Fitting a nanobody to a DUF371 protein from Natranaeroarchaeum

A polar protein surface is already well served by water. Any partner has to displace that water and replace the hydrogen bonds it provided, without stranding a charge or forcing atoms together. The site considered here, on a DUF371 domain-containing protein from Natranaeroarchaeum, poses this problem across strands and loops that mix acidic, basic and nonpolar side chains.

The target sequence is: MEERISAHGHKHVSADHASTFEVTTDDFLTPAGDCILAIEADRAPADFDPEFVDACQDAEATITATVEVGGMSQSVTGSGHPDLSFESDRSAVVRASDHVDDRTVTVNADHGAIGIDDEIVDALAAGTELTLTLEVE

The starting nanobody is: QVQLQESGGGLVQAGGSLRLSCVASGRSISDFAMVWFRQAPGKERKFVAAIRGVRTWYAESVKGRFTISRDNAKNTVHLQMNSLKPEDTAVYYCHSFDGDTLDQYWGKGTQVTVSS

Co-folded model of the target and the binder:
């Protein structure tokens, strides 16, 4: 089962945050927002199919987040969690920690924004389109 | 839960100075990113300055004139605005987010008016 979000980068993308990365519907990115990879997302967790959400609400589920940017691709693997609500209409957050809020789409992920390859970060800093694909198994 | 309250706005002549304050209540903001935005009438909200730890950032239009700082003992962030120009006229908003959870908070804004 999968869900997709389309967004694009921004000149202030740095991807320096160790424990998270984020794709947001916001139309701005400040230099302090070092977790944010992309802005002006077309969807948020609140738009996801209930069957996908149900599958993610299980600590035994594996959730793979794949970012595609400029013909490059990178995946991060995390876990489901029973408390994942998928209620945010604003942003999706991948977390290396086990913190859960209405934006969280996976927990215990392998890395945050800092683990994204420099070539991908450079393309995002140039404003390149990003596709985020979430798969639950 | 954090609540943000801005103060220090007002009317000032061009070339003058103002110091804005943003006081947080509810919990400590020492690990938060703190951001100032401004919104002129009929325009979009624009980034002004940010502070996170010891790092600071400034919009090009204010660099060299504005200084952001924080006083963690008072749970407060300041924006010192010098050499004010009429184009600095706006409502100034304090914004913060938790560096770990990414919870976000906004103040209600304070008006700054710079007359020629």
């Amino acid at each position: 089962m999968e869900e997709r979000i389309s967004a694009h980068g921004h000149k202030h993308v740095s991807a320096d945050h160790a424990s998270t990365f984020e794709v947001t519907t916001d139309d701005f990115l400040t230099p302090a927002g070092d977790c944010i990879l992309a802005i002006e997302a077309d969807r948020a967790p609140a738009d996801f199919d209930p069957e996908f959400v149900d599958a993610c609400q299980d600590a035994e589920a594996t959730i793979t987040a794949t970012v595609e940017v400029g013909g490059m691709s990178q995946s991060v693997t995390g876990s489901g969690h029973p408390d994942l609500s998928f209620e945010s209409d604003r942003s999706a957050v991948v977390r290396a920690s086990d913190h859960v809020d209405d934006r969280t789409v996976t927990v215990n992920a392998d890395h945050g924004a800092i683990g994204i390859d420099d070539e991908i970060v450079d393309a995002l800093a140039a404003g390149t389109e990003l596709t985020l694909t979430l798969e639950v198994e | 839960q954090v609540q943000l309250q801005e103060s220090g706005g007002g009317l000032v002549q061009a070339g003058g100075s103002l110091r804005l304050s943003c006081v947080a209540s509810g919990r400590s903001i020492s690990d938060f990113a703190m951001v100032w935005f401004r919104q002129a009438p009929g325009k979009e909200r624009k980034f002004v300055a940010a502070i996170r730890g010891v790092r600071t950032w400034y919009a090009e239009s204010v660099k060299g004139r504005f200084t952001i700082s924080r006083d963690n003992a008072k749970n407060t962030v300041h924006l010192q605005m010098n050499s004010l120009k009429p184009e600095d006229t706006a409502v100034y908003y304090c914004h913060s987010f938790d560096g770990d959870t990414l919870d976000q908070y906004w103040g209600k804004g304070t008006q700054v008016t710079v007359s020629s």

Residues are numbered sequentially along each chain, not by an antibody scheme. Every gain, loss and unchanged result below is a computational estimate, as is every structure. The starting nanobody has no reliably modelled position on the target, and each step modifies the best design so far.

The first step is A33V/R52P, in the binder's CDR1 and CDR2 loops. Without a dependable starting pose, neither Ala33 nor Arg52 can be assigned a partner. The result is a predicted loss, and the pair is dropped. The variant has no settled placement either, so contacts cannot explain the difference.

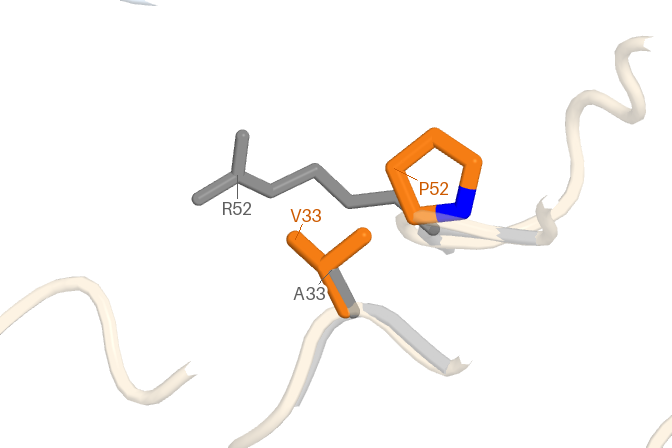
A33V/R52P, with the old binder laid onto the new pose and no target residue near enough to draw; close-ups show old side chains in gray, new ones in orange and target residues in blue. Dashes in these pictures mark polar contacts in a single prediction; the discussion ignores those that don't recur across predictions.

W57L/L102D shrinks an aromatic residue in CDR2 and puts a charge in CDR3, again at positions with no known partners. A predicted loss follows, and the starting design stays. The pose remains uncertain, and the effects of the two substitutions cannot be separated.

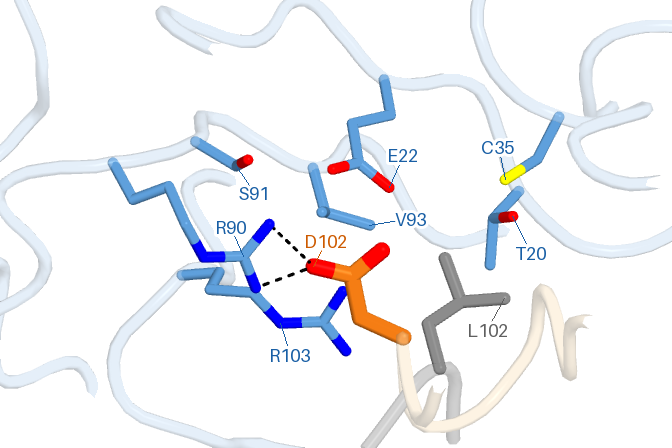
L102D, with target residues including Thr20, Glu22, Val93 and Arg103.

L102I moves a methyl branch in the CDR3 residue Leu102, whose contacts are still undefined. This brings a predicted gain and is carried forward. The nanobody now takes up a credible position, with Ile102 resting against the target's Glu22, Val93 and Arg103 and forming a backbone hydrogen bond to Arg103. Isoleucine branches next to the main chain and favors an extended conformation, which may suit a loop lying against the target's strands.

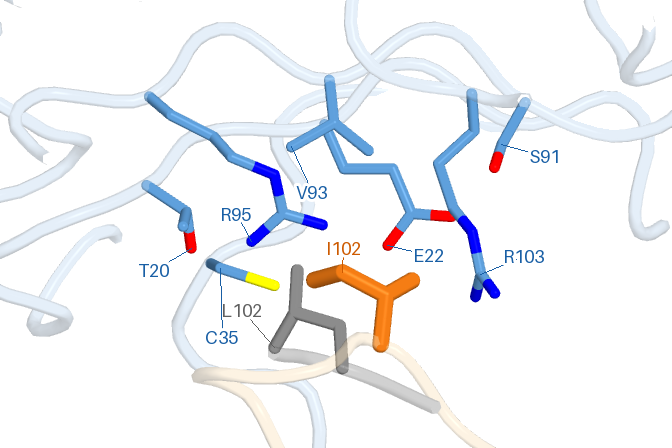
L102I, with target residues including Glu22, Val93, Arg95 and Arg103.

Next comes A33G/Q104R. In CDR1, Ala33 lies against the target's Ala32, while in CDR3, Gln104 hydrogen-bonds to the target's Asp26. The pair yields a predicted gain, and both substitutions are kept. Arg104 forms salt bridges with the target's Glu22 and Asp26, and lies against its Arg90 despite their like charges. Gly33 only grazes Ala32, but the binder's Ala50 now meets the target's Pro31, and the binder's Arg52 gains a salt bridge to Asp16 and a hydrogen bond to the Pro31 backbone. Better charge pairing and a closer approach of CDR2 are both plausible causes, and neither substitution can take the credit alone.

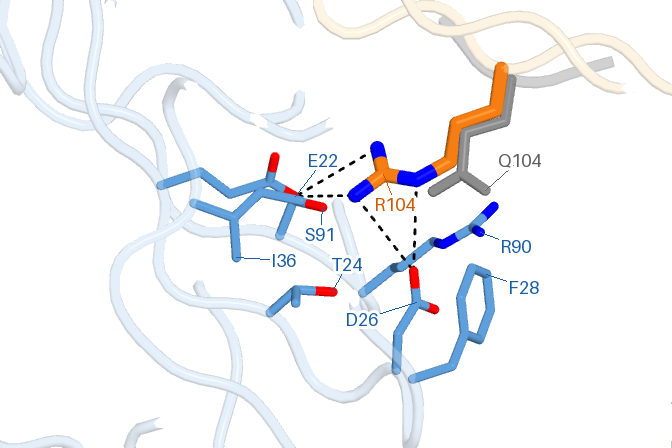
Q104R, with target residues including Glu22, Asp26, Arg90 and Ser91.

D100R reverses a charge in CDR3. Asp100 hydrogen-bonds to the target's His17 and Ser19, and makes backbone hydrogen bonds to His17 and Arg95. The predicted loss is large, so aspartate stays. Arg100 retains only the backbone bond to Arg95. Elsewhere, the binder's Arg52 gains a bond to the backbone of the target's Ala32, while its Ala50 leaves Pro31. A long, positive hydrogen-bond donor probably cannot stand in for a carboxylate acceptor here.

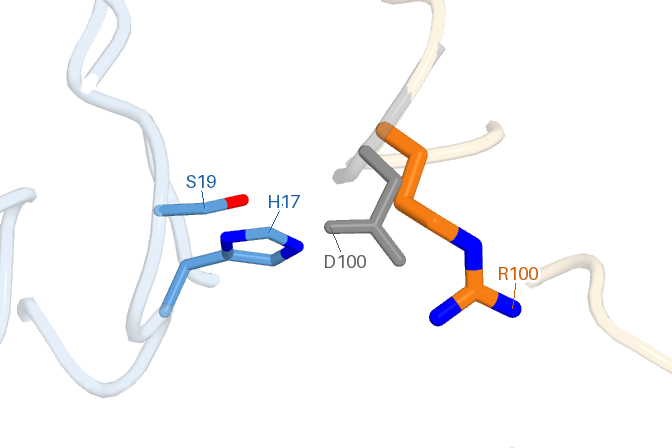
D100R, with the target's His17 and Ser19.

I102R introduces a charge where the binder's Ile102 touches the target's Val93 and Arg103 and bonds to the latter through the backbone. It produces a large predicted loss and is discarded. The model can no longer place the nanobody with confidence. Arginine likely gives up a compact nonpolar fit while bringing positive charge close to the target's Arg103.

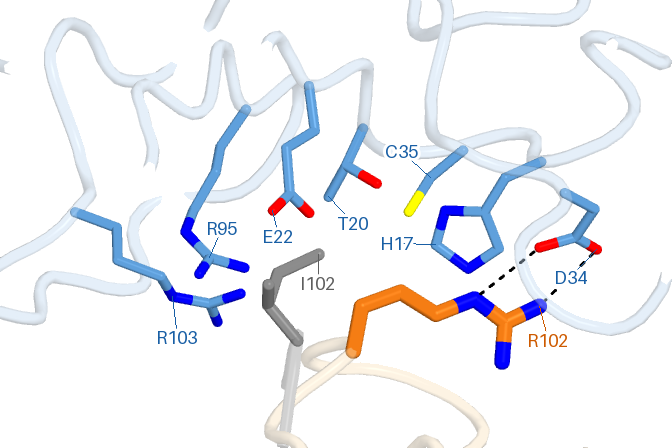
I102R, with target residues including His17, Glu22, Arg95 and Arg103.

D100E adds a methylene group to the CDR3 aspartate that bonds with the target's His17, Ser19 and Arg95. The outcome is a predicted gain, making this the best design so far. Glu100 keeps the backbone bonds and the hydrogen bond to Ser19, and its side chain now lies against His17 in place of hydrogen-bonding to it. The extra length seems to add contact surface while keeping an acceptor within reach of the serine.

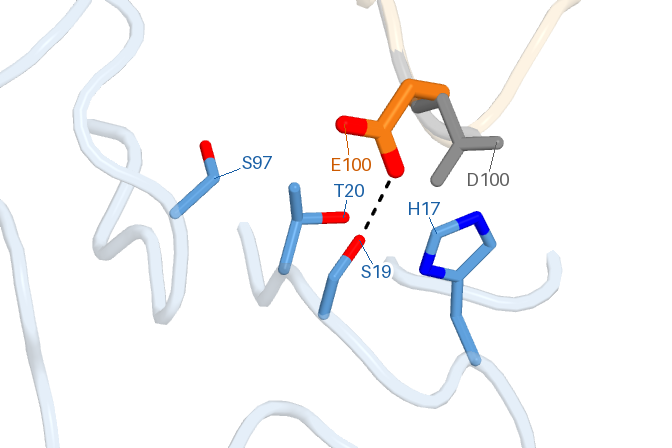
D100E, with the target's His17, Ser19, Thr20 and Ser97.

In CDR2, A50L enlarges the alanine that sits against the target's Pro31. A large predicted loss results, and alanine is retained. No dependable pose remains. Leucine is nonpolar like alanine, so size is the likely difficulty: a space that suits a methyl group may have no room for a branched chain.

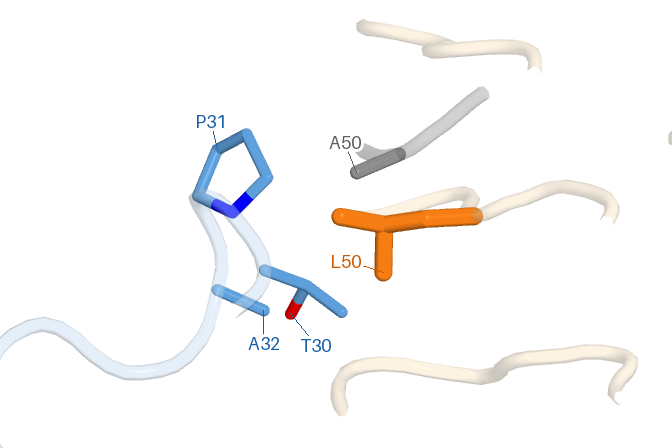
A50L, with the target's Thr30, Pro31 and Ala32.

A50K puts a flexible, charged side chain at the same contact with the target's Pro31. This too gives a large predicted loss and is set aside. The placement again becomes uncertain, suggesting that flexibility does not make up for the added volume.

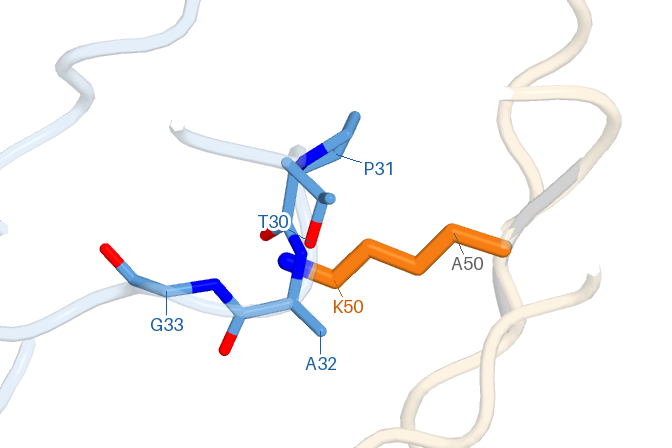
A50K, with the variant laid onto the earlier design's pose beside the target's Thr30, Pro31, Ala32 and Gly33.

R52K/F97Q alters CDR2 and CDR3 together. Arg52 forms salt bridges with the target's Asp16 and Asp34 and a hydrogen bond to its Pro31 backbone, while Phe97 covers the target's Ala32, Gly33, Cys35 and Ile36. The prediction is essentially unchanged, and the pair is not adopted. Lys52 keeps only the bridge to Asp34, and Gln97 merely brushes the target loop. Backbone bonds rearrange along CDR3, Glu100 loses contacts with the target's His17, and the binder's Glu44 approaches the like-charged Asp27 of the target. The contacts do not explain why so much change costs so little.

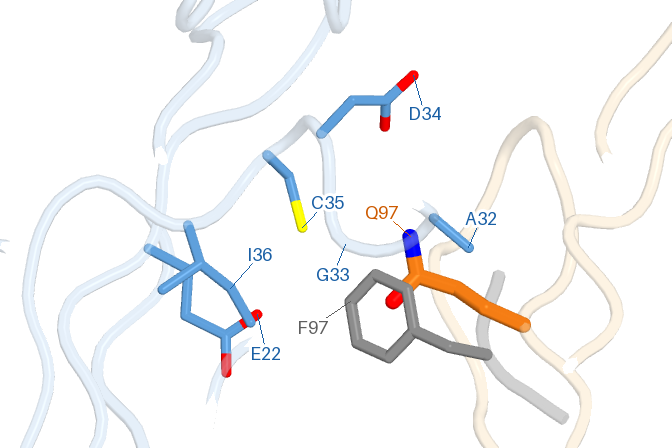
F97Q, with target residues including Ala32, Gly33, Cys35 and Ile36.

R52K alone replaces the same arginine, the partner of the target's Asp16, Asp34 and Pro31. There is no appreciable predicted change, and arginine stays. Lys52 again pairs only with Asp34, and the binder's Phe97 slips off the target's Ala32. A positive charge near Asp34 may be enough, with the arginine's other bonds adding little. Comparison with the previous step suggests that F97Q is also tolerated, at least alongside Lys52.

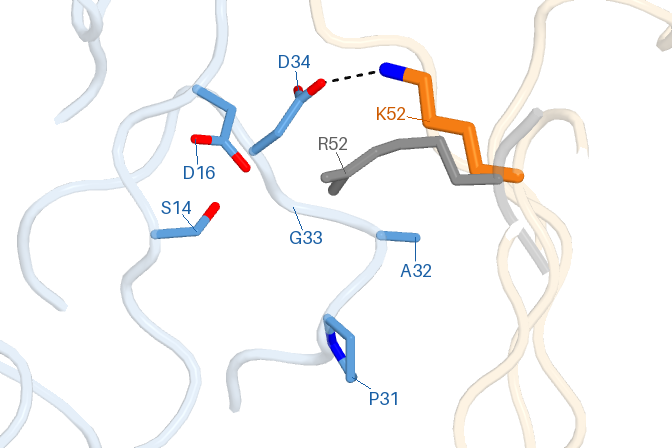
R52K, with target residues including Asp16, Pro31 and Asp34.

A50R exchanges the methyl group touching the target's Pro31 for a long chain ending in guanidinium. The step ends in a large predicted loss, so Ala50 remains. The variant cannot be reliably positioned. Leucine, lysine and arginine differ in chemistry but are all much larger than alanine, which points to crowding as the shared cause.

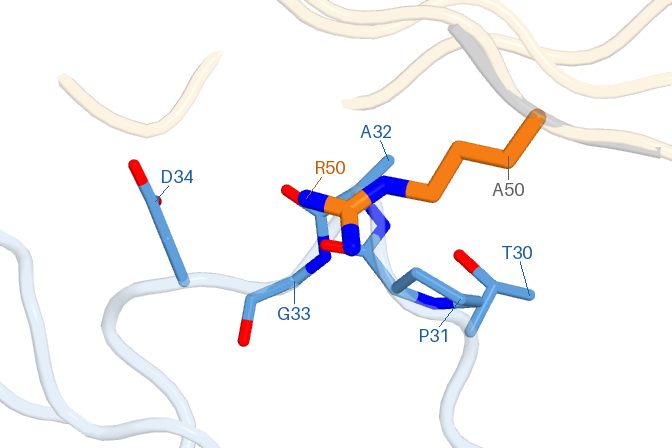
A50R, with the variant laid onto the earlier design's pose beside target residues Thr30 through Asp34.

D103Q neutralizes the CDR3 aspartate that forms a salt bridge with the target's Arg103. The effect is a predicted loss, and the substitution is dropped. The binder's Gln103 makes only glancing contact with that arginine. Since glutamine is still polar, the missing negative charge is the likely reason.

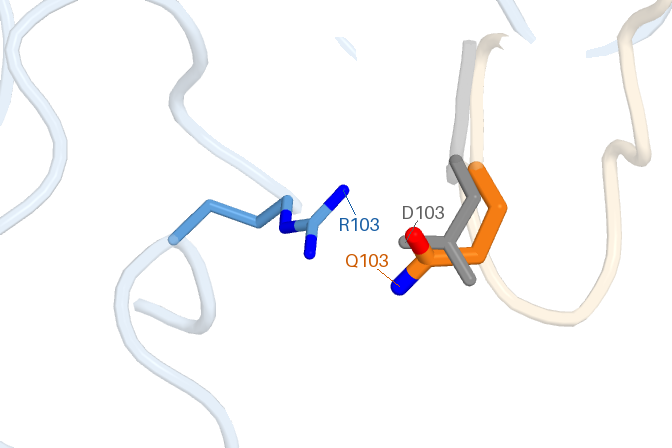
D103Q in the binder, with the target's Arg103.

R52L/G99L places leucine in both CDR2 and CDR3. Arg52 engages the target's Asp16, Asp34 and Pro31, and Gly99 makes a backbone hydrogen bond to the target's Thr20. Together they cause a large predicted loss, and neither is kept. Leu52 finds no lasting partner, and the backbone of Leu99 bonds to the target's His17 instead of Thr20. The binder's Glu100 loses contacts with His17, its Ile102 moves against His17 and Cys35, its Arg55 loses a salt bridge to Asp16, and its Glu44 nears Asp27. The interface appears to shift broadly, and either substitution could be responsible.

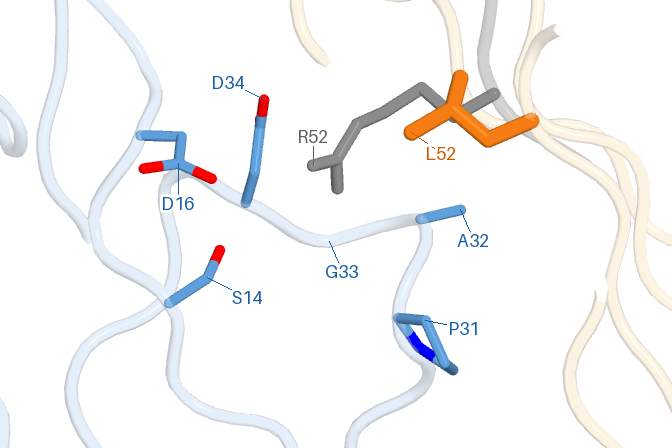
R52L, with target residues including Asp16, Pro31 and Asp34.

G99A adds just a methyl group to the CDR3 glycine that bonds with the target's Thr20. The predicted loss is large, and glycine stays. Like Leu99, Ala99 redirects its backbone bond to the target's His17. The binder's Glu100 loses its own backbone bond to His17, its Arg55 parts from Asp16, and its Phe97 leaves Ala32. New contacts from the binder's Thr101 to the target's Arg95 and His99, and from Ile102 to His17, do not compensate. Glycine probably permits a close approach or backbone shape that a side chain prevents. Its removal could also account for the preceding loss, leaving the cost of R52L unresolved.

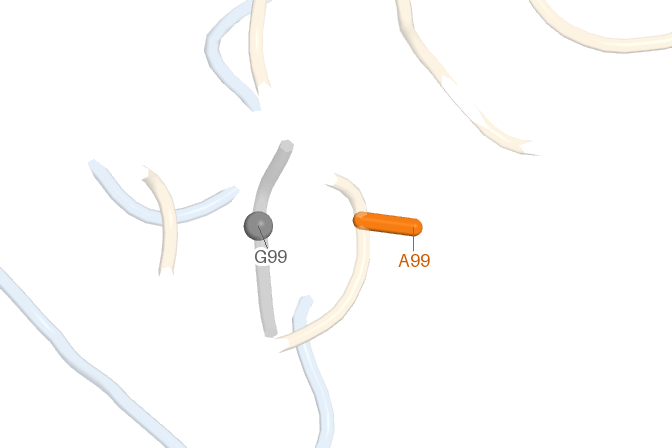
G99A, with the old binder laid onto the new pose and no target residue near enough to draw.

The best design overall carries A33G/D100E/L102I/Q104R. It shows a large predicted gain over the start and has a confidently modelled interface.

Its sequence is: QVQLQESGGGLVQAGGSLRLSCVASGRSISDFGMVWFRQAPGKERKFVAAIRGVRTWYAESVKGRFTISRDNAKNTVHLQMNSLKPEDTAVYYCHSFDGETIDRYWGKGTQVTVSS

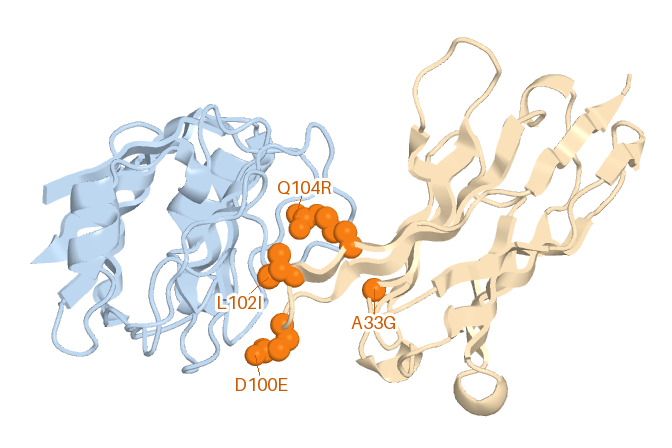
The whole final complex, with the target in pale blue, the binder in pale orange and the side chains that differ from the start as orange spheres.

The predictions favor a binder whose CDR3 carries the interface, with backbone hydrogen bonds running from positions 99 to 102 to the target's His17, Thr20, Arg95 and Arg103. Along this stretch they prefer glycine at 99, an acid at 100 (glutamate over aspartate), isoleucine at 102 against the target's Val93, and aspartate at 103 opposite the target's Arg103. Arginine at 104, reaching the target's Glu22 and Asp26, is favored in combination with glycine at 33.

Around this core, the modelled binder sets a small Ala50 against the target's Pro31, and positive side chains at 52 and 55 face the acidic patch of Asp16 and Asp34. Lysine serves about as well as arginine at 52, and position 97 appears to have some latitude. The binder's Val35, Phe37, Phe47, Trp57 and Trp106 cover the target's Phe28, Thr30 and Pro31, although their individual contributions are untested. The predictions argue against any side chain at 99, bulk at 50, arginine at 100 or 102, and removal of the negative charge at 103.